Engineer: The binder covers a largely helical surface, rich in charged side chains, on a y4mF family transcriptional regulator from Eubacteriales.

The target sequence: MLASVKNDKVKIGDNLRIVREEKSLTQEKLAEKMDVDRQTVYRMEKGNYSMETFLVATLVLKVNLQDLLPKRYVHIEAEKSESQVDNICNEIRQMPEQDQAFVVGAMQNAKEYLEFTKKQKH

The starting antibody Fv: VH: QVQLVQSGGEVKKPGASVKVSCKASGYTFTDHQISWVRQAPGQGLEWMGWINPEDGSTNYEQKFQGRVTMTTDTSTGTAYMELRSLTSDDTAVYYCARKLSLKGLRGRRIEGDVWGQGTTVTVSS VL: DIQLTQSPDSLAVSLGERATINCKSSQSLLYESIGISMLAWYQQKPGQPPKLLIYWASNRASGVPDRFSGSGSGTDFTLTISSLQAEDVAVYYCQQNYGLGLTFGGGTKVDIK

Predicted structure:
């Protein structure tokens, strides 16, 4: 329904504001990077933007489109089938490099063991 | 292990400048921002500004705008804070702290998960 | 600018008793689209840098004992120490990082009665 999509645009605009603020950018600085005036950024963050303005913002902010969209626009089956693995991978990426190496090593050992046990059954 | 190691204490005369360093280790320096916070003797914490090492962008607290310059050297993983036109009111311990940016959905962030040990700056006439 | 008002300024609590510290923000710290309030609590002991206790109003930082808990959303926040220990004698600060700015509360000194 068109009315619910307009509400989604408002949510997407607010998510763009959150990303801009996470990157410590003022509306004026983001507007400079986008080659638009500050009012365009202000209106965008309130849900009033063209597709072109939206796409330019995502490129400048280097943010994935999936991170801006409400969940109903993301493929549920792909997201659900991978969500647990994706969560673990994201947790590993947040770790210091030495901890990452430890966890990855443990995962490799477990994988080798599982492959060994499958080979034994044949 | 993530660490922020700051330069040693300094004694300055009024009107001088001070430049404090903060060397980061144990993480990818350009992934996270550095905040500078000071604390005068017997006083609370006062935020001075942020720097984003990815592109050198800064955001200074209004009180310090025009007197502070924050920079980074990405080749050494070091952040710098320079405060000019010092007065006795600038006598404080100066801290650097990491602003952790979690990657993933919705730009979550955690301020001050790691702090430097502090740098004492004394301004005396 | 967002101002944070801590209360009380100082607090004396008997060992093993509950300590409660309040922080009030002049405006909402809630990012509504993601449901996160951008408030943190720090502990600082003399001669040491601050230590992060709580982030996003209620999430305990790694290595922080279970007796520390945070609550609240929007403008009114509380740090609770359920059973005060001797090592908890410190100054406690709330801190906001909503938007582009960052401010600290004035601090609350916690002592043993």

Analyst: Every structure and binding outcome here is computed, not measured. Binder residues carry HC or LC, for heavy or light chain, and unprefixed residues are the target's. Numbering is sequential along each chain.

Engineer: Trial 1 makes HC L102E and LC Y98D. The leucine has no steady contact, and the tyrosine hydrogen-bonds to R17. Can this variant out-bind the start?

Analyst: No, it is predicted to fall far short, with no reliable pose. Losing the R17 bond or adding acids near an acidic helix may be responsible.

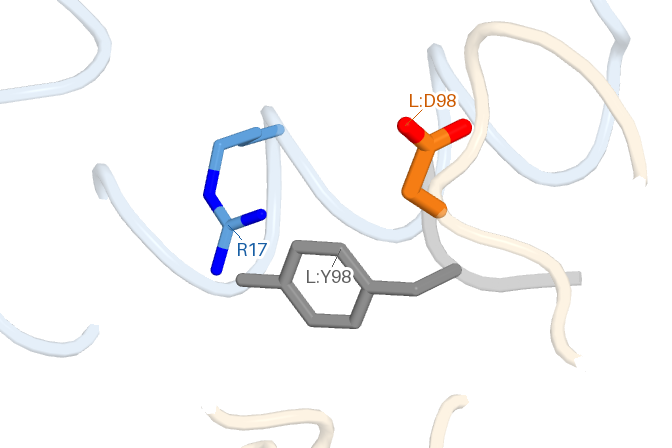
LC Y98D near R17, overlaid on the earlier pose, with the old side chain gray, the new orange and target residues blue. The close-ups each come from a single predicted structure, whose polar contacts are dashed; only those that persist from model to model count as bonds in the text.

Engineer: Trial 2 makes HC N52Q and HC S101F. The asparagine grazes K23, and the serine hydrogen-bonds to E22. Better, worse or tie?

Analyst: Far worse, by prediction, and its placement is uncertain. Phenylalanine cannot make serine's bond and may crowd the loop, though either change could be at fault.

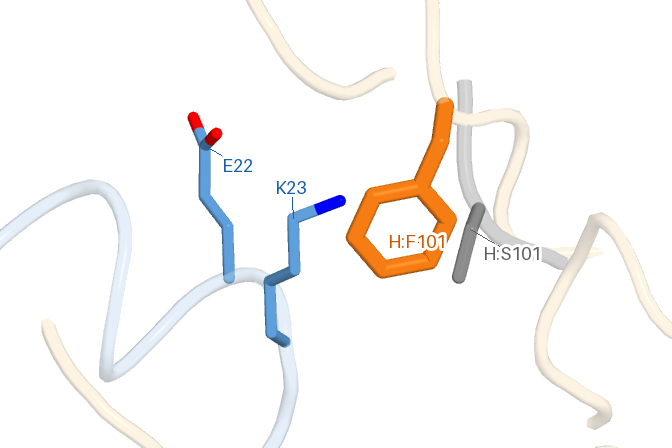
HC S101F with E22 and K23.

Engineer: Trial 3 makes HC G107N and LC G99H, at glycines that brush E22 and E21 respectively. What is the expected outcome?

Analyst: Probably much weaker binding. No dependable pose emerges, perhaps because one of these loops cannot accommodate its new side chain.

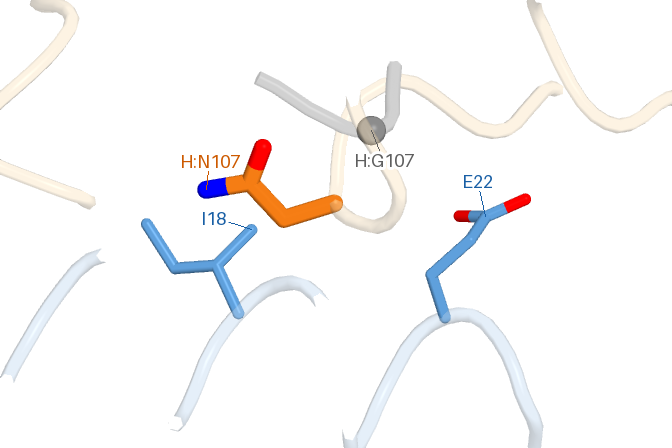
HC G107N near I18 and E22, overlaid on the earlier pose.

Engineer: Trial 4 pairs HC G107T, at that glycine beside E22, with LC M38K, where methionine has no steady contact. Can it beat the start?

Analyst: Yes, by a large predicted margin, and it becomes the current lead. The lysine forms a salt bridge with E22, while the threonine makes no steady contact. The pose shifts: HC L102 gains packing and a backbone bond to E22, and HC L105 meets N15, while HC Q33 and HC S101 lose hydrogen bonds. Pairing E22's charge plausibly helps, but neither change is tested alone.

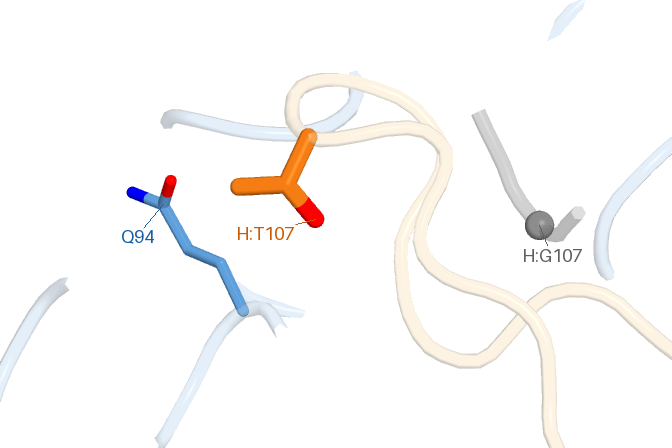
HC G107T near Q94, with the old binder overlaid on the new pose.

Engineer: Trial 5 makes LC I34D and LC L100R. The isoleucine rests on I18, and the leucine on E21, S24, L25 and T26. How would you tag it?

Analyst: Far worse than the current lead in the predictions, with no credible pose. Both changes put charge where a hydrophobic side chain packs, likely making it costly to shed water.

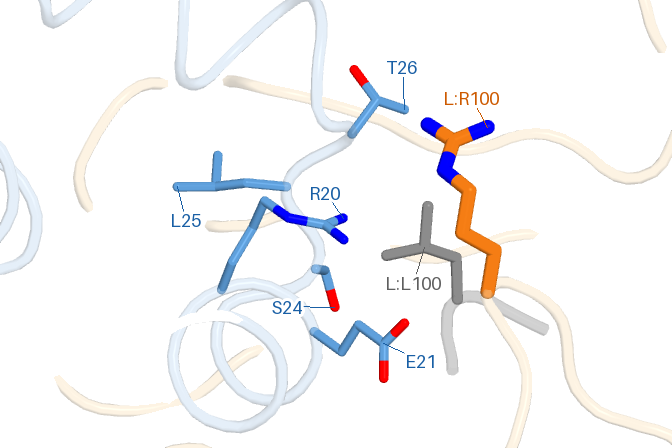
LC L100R near R20, E21, S24, L25 and T26, overlaid on the earlier pose.

Engineer: Trial 6 makes HC D55A and LC S33N. The aspartate salt-bridges K33, and the serine hydrogen-bonds to D14 and N15. What should we expect?

Analyst: Probably greatly diminished binding, and the pose is unresolved. Alanine gives up the bridge and offers little packing in return, a possible cause that this pair cannot isolate.

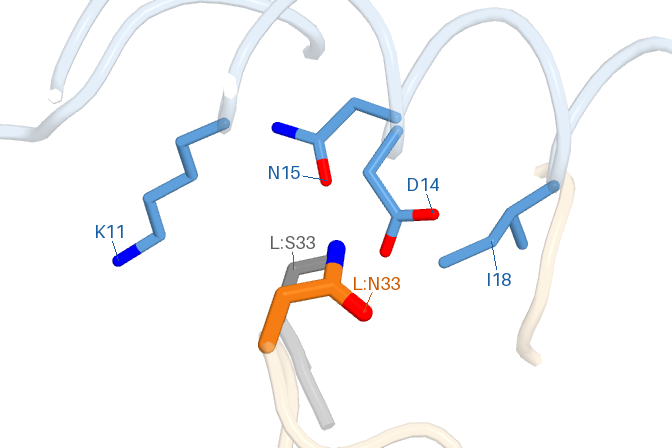
LC S33N near K11, D14, N15 and I18, overlaid on the earlier pose.

Engineer: Trial 7 is HC L102F. The leucine lies against E22 and bonds to it through its backbone. Can phenylalanine out-bind it?

Analyst: No, they roughly tie in the prediction, so leucine stays. Both contacts persist, though HC R106 loses packing against D67. The ring apparently adds little.

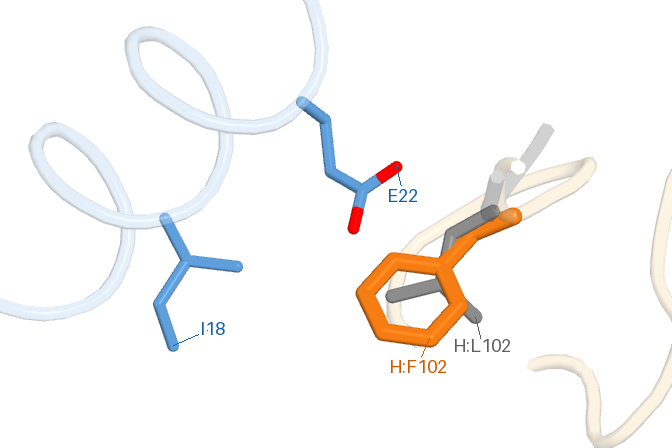
HC L102F with I18 and E22.

Engineer: Trial 8 makes HC D113Y, at a residue without steady contact, and LC I34P, at the isoleucine on I18. Better, worse or tie?

Analyst: Worse, as modelled. Proline still touches I18, and the tyrosine stays unengaged. Contacts rearrange elsewhere: HC N52 loses its bond to K23's backbone, HC L105 leaves V19, and HC E54 trades K62 for K33. Proline may strain its loop, but the cause is unclear.

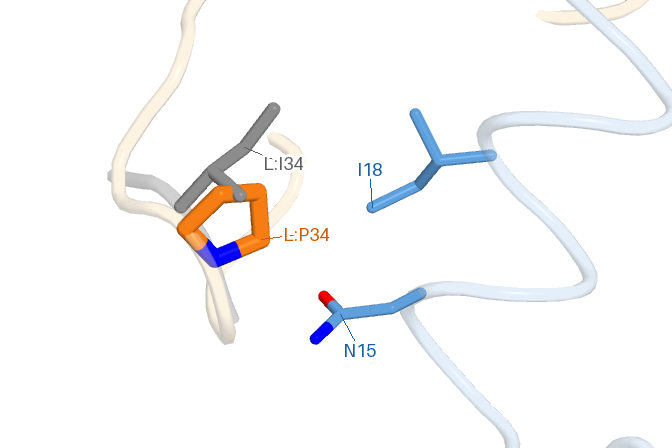
LC I34P with N15 and I18.

Engineer: Trial 9 is HC D55F, replacing the aspartate that packs and pairs with K33. What is the expected outcome?

Analyst: Probably improved binding, making this the current lead. The ring lies against L25, K33 and V60. Covering those hydrophobic side chains and lysine's hydrocarbon stem seems worth more than the salt bridge.

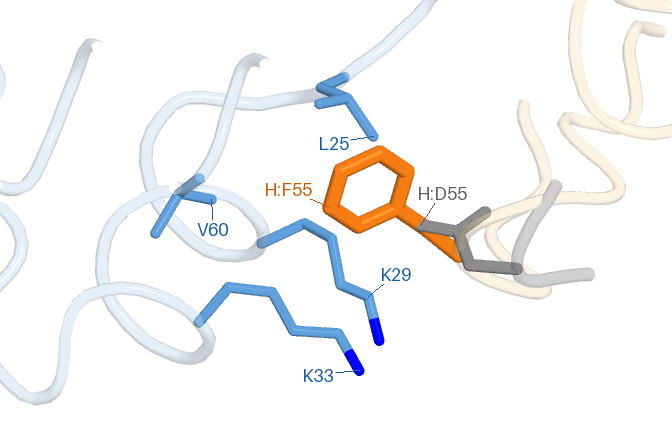
HC D55F with L25, K29, K33 and V60.

Engineer: Trial 10 is HC K103V, at a lysine that only skims D67. Can it out-bind the current lead?

Analyst: No, it is a predicted tie and is not kept. Valine has no lasting contact, suggesting this side chain contributes little.

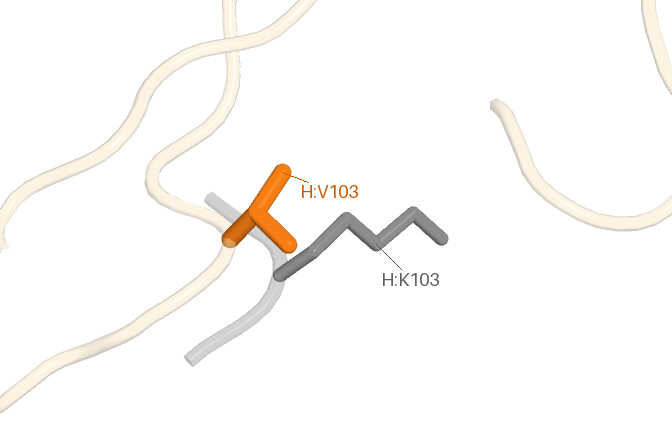
HC K103V, with no target residue close enough to draw.

Engineer: Trial 11 makes HC F55Y and LC S33H. The phenylalanine covers L25, K33 and V60, while the serine touches K11 and bonds to D14 and N15. Which tag fits?

Analyst: Worse, by prediction. Tyrosine packs against K23, L25 and K33 and bonds to V60's backbone, while histidine keeps both of serine's bonds. These contacts do not explain the decline.

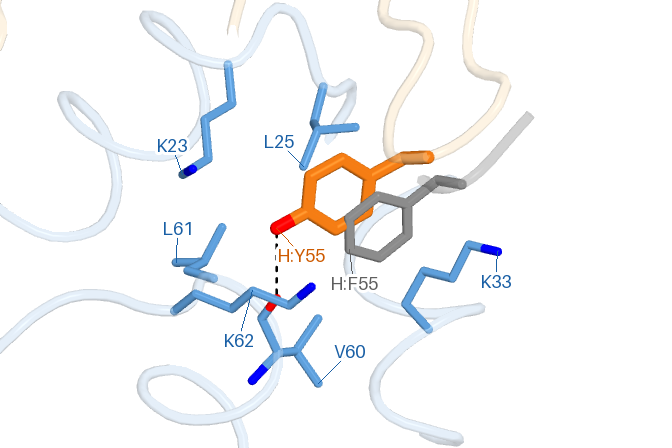
HC F55Y with K23, L25, K33, V60, L61 and K62.

Engineer: Trial 12 replaces the same two residues, with those same contacts, through HC F55R and LC S33Q. What do you expect?

Analyst: Probably much weaker binding, with no trustworthy pose. K29 and K33 may repel the arginine, or glutamine may be too long for its site.

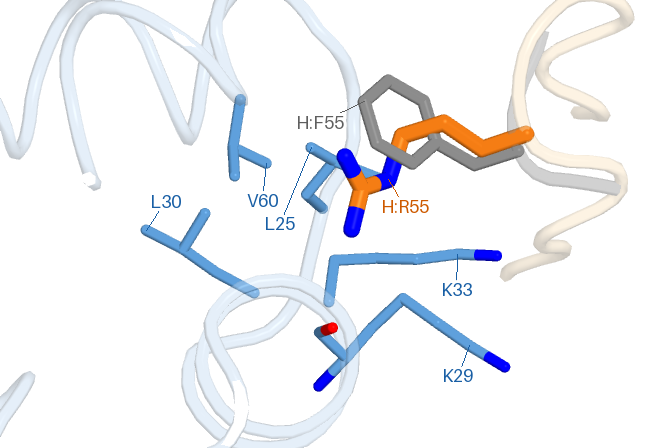
HC F55R near L25, K29, L30, K33 and V60, overlaid on the earlier pose.

Engineer: Trial 13 makes HC G104R and HC L105I. The glycine grazes D67, and the leucine rests on N15, V19 and D67. Can this beat the current lead?

Analyst: No, the predictions are about level, so neither change is kept. Arginine salt-bridges D67 and E79, and isoleucine trades V19 for I18. However, LC S33 loses its N15 bond and LC Y98 its R17 bond, possibly cancelling the gains.

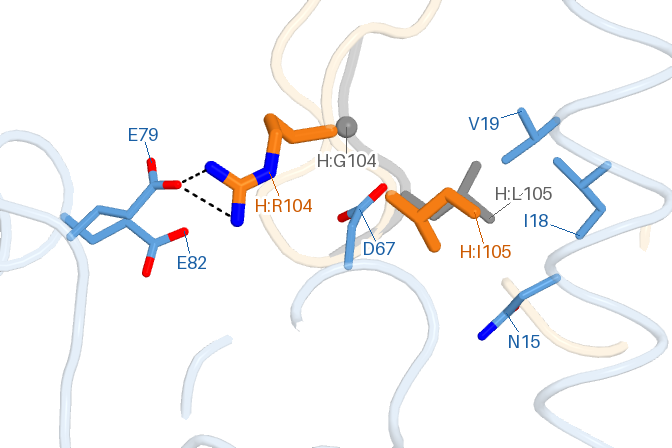
HC L105I and HC G104R near N15, I18, V19, D67, E79 and E82, with the old binder overlaid on the new pose.

Engineer: Trial 14 makes HC Q33T and LC S33N. The glutamine leans on K23, and the serine contacts K11, D14 and N15. Better, worse or tie?

Analyst: Better, as computed, and it becomes the current lead. Threonine packs against and bonds to S24. Asparagine keeps the D14 and N15 bonds and adds one to K11's backbone. HC S57 gains a bond to S24's backbone, though HC F55 leaves V60. The added bonds probably help, with credit belonging to the pair. This also casts suspicion on HC D55A in trial 6.

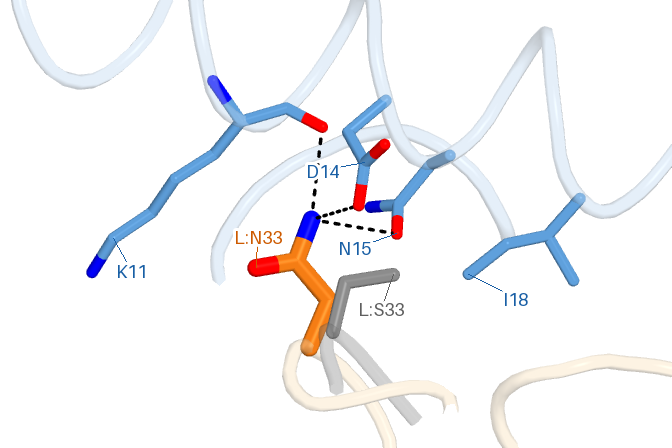
LC S33N with K11, D14, N15 and I18.

Engineer: Trial 15 is LC N97D, at an asparagine with no stable contact. What is the expected outcome?

Analyst: Probably unchanged binding, so the current lead stands. Aspartate finds no target partner either, and HC K99 loses its S24 bond at little apparent cost.

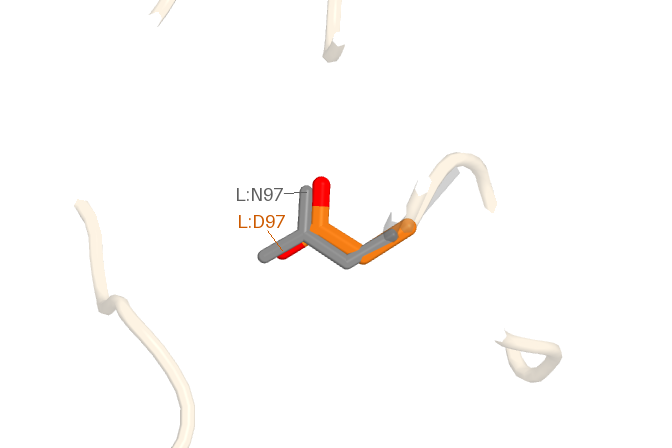
LC N97D, with no target residue near enough to show.

Engineer: Trial 16 makes HC N52Y and HC S57Y. The asparagine bonds to K23's backbone, while the serine bonds to S24's and touches K29. Can it out-bind the current lead?

Analyst: No, it is predicted to fall short. The rings rest on K23 and K29 respectively, but both backbone bonds vanish, and packing seems a poor substitute.

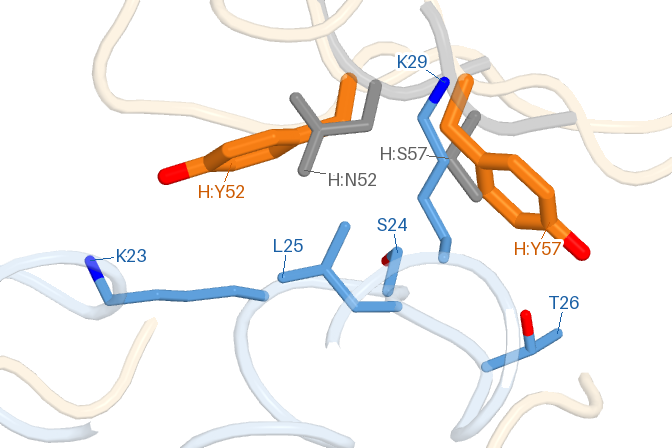
HC S57Y and HC N52Y with K23, S24, L25, T26 and K29.

Engineer: Trial 17 pairs HC N52Y, again replacing K23's backbone partner, with LC G99T, at the glycine brushing E21. Which tag applies?

Analyst: Worse, in the prediction. Tyrosine meets K23 and L25, threonine meets E21, and HC F55 regains V60. Yet the K23 backbone bond goes, along with those from HC S57 to S24 and LC Y98 to R17. Again, bulk may be displacing useful hydrogen bonds.

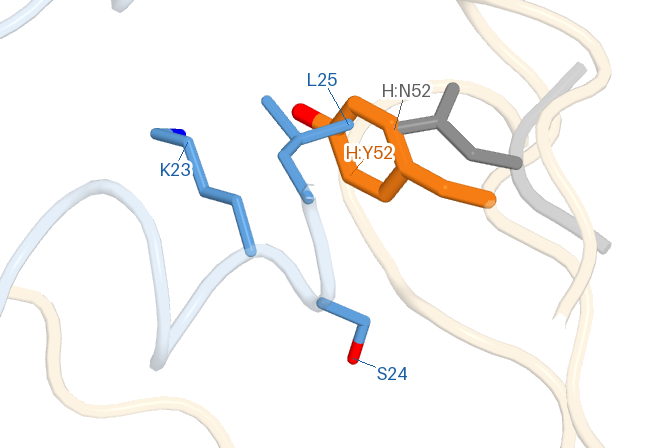
HC N52Y with K23, S24 and L25.

Engineer: Which design is best overall?

Analyst: The one from trial 14, predicted to bind far better than the start. It carries HC Q33T, HC D55F, HC G107T, LC S33N and LC M38K.

Its sequence: VH: QVQLVQSGGEVKKPGASVKVSCKASGYTFTDHTISWVRQAPGQGLEWMGWINPEFGSTNYEQKFQGRVTMTTDTSTGTAYMELRSLTSDDTAVYYCARKLSLKGLRTRRIEGDVWGQGTTVTVSS VL: DIQLTQSPDSLAVSLGERATINCKSSQSLLYENIGISKLAWYQQKPGQPPKLLIYWASNRASGVPDRFSGSGSGTDFTLTISSLQAEDVAVYYCQQNYGLGLTFGGGTKVDIK

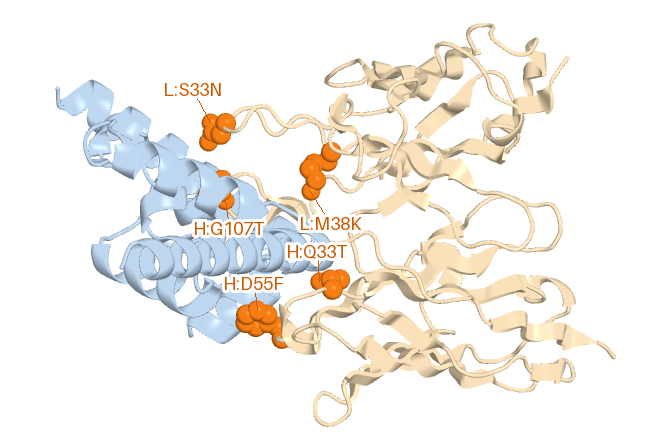
The final complex, with the target pale blue, the binder pale orange and side chains that differ from the start as orange spheres.

Engineer: What does this target want from a binder?

Analyst: Along the helix from K11 to K23, the predictions favor a positive partner for E22 at LC K38, a compact hydrogen-bonding side chain at LC N33, and hydrophobic cover for I18 at LC I34. LC Y31 and LC Y98 supply bonds to E21 and R17. Around the S24 loop, they favor small polar residues at HC T33, HC N52 and HC S57, flanked by nonpolar packing from HC F55 and LC L100. HC L102 and HC L105 add packing and backbone bonds at E22 and D67.

The predictions discourage charge at LC I34 or LC L100, proline at LC I34, alanine or arginine at HC F55, and a bulky ring at HC N52. Those cautions all come from paired changes, so each is tentative. The clearest single lesson is that a nonpolar ring beside L25 and K33 is favored over a salt bridge there.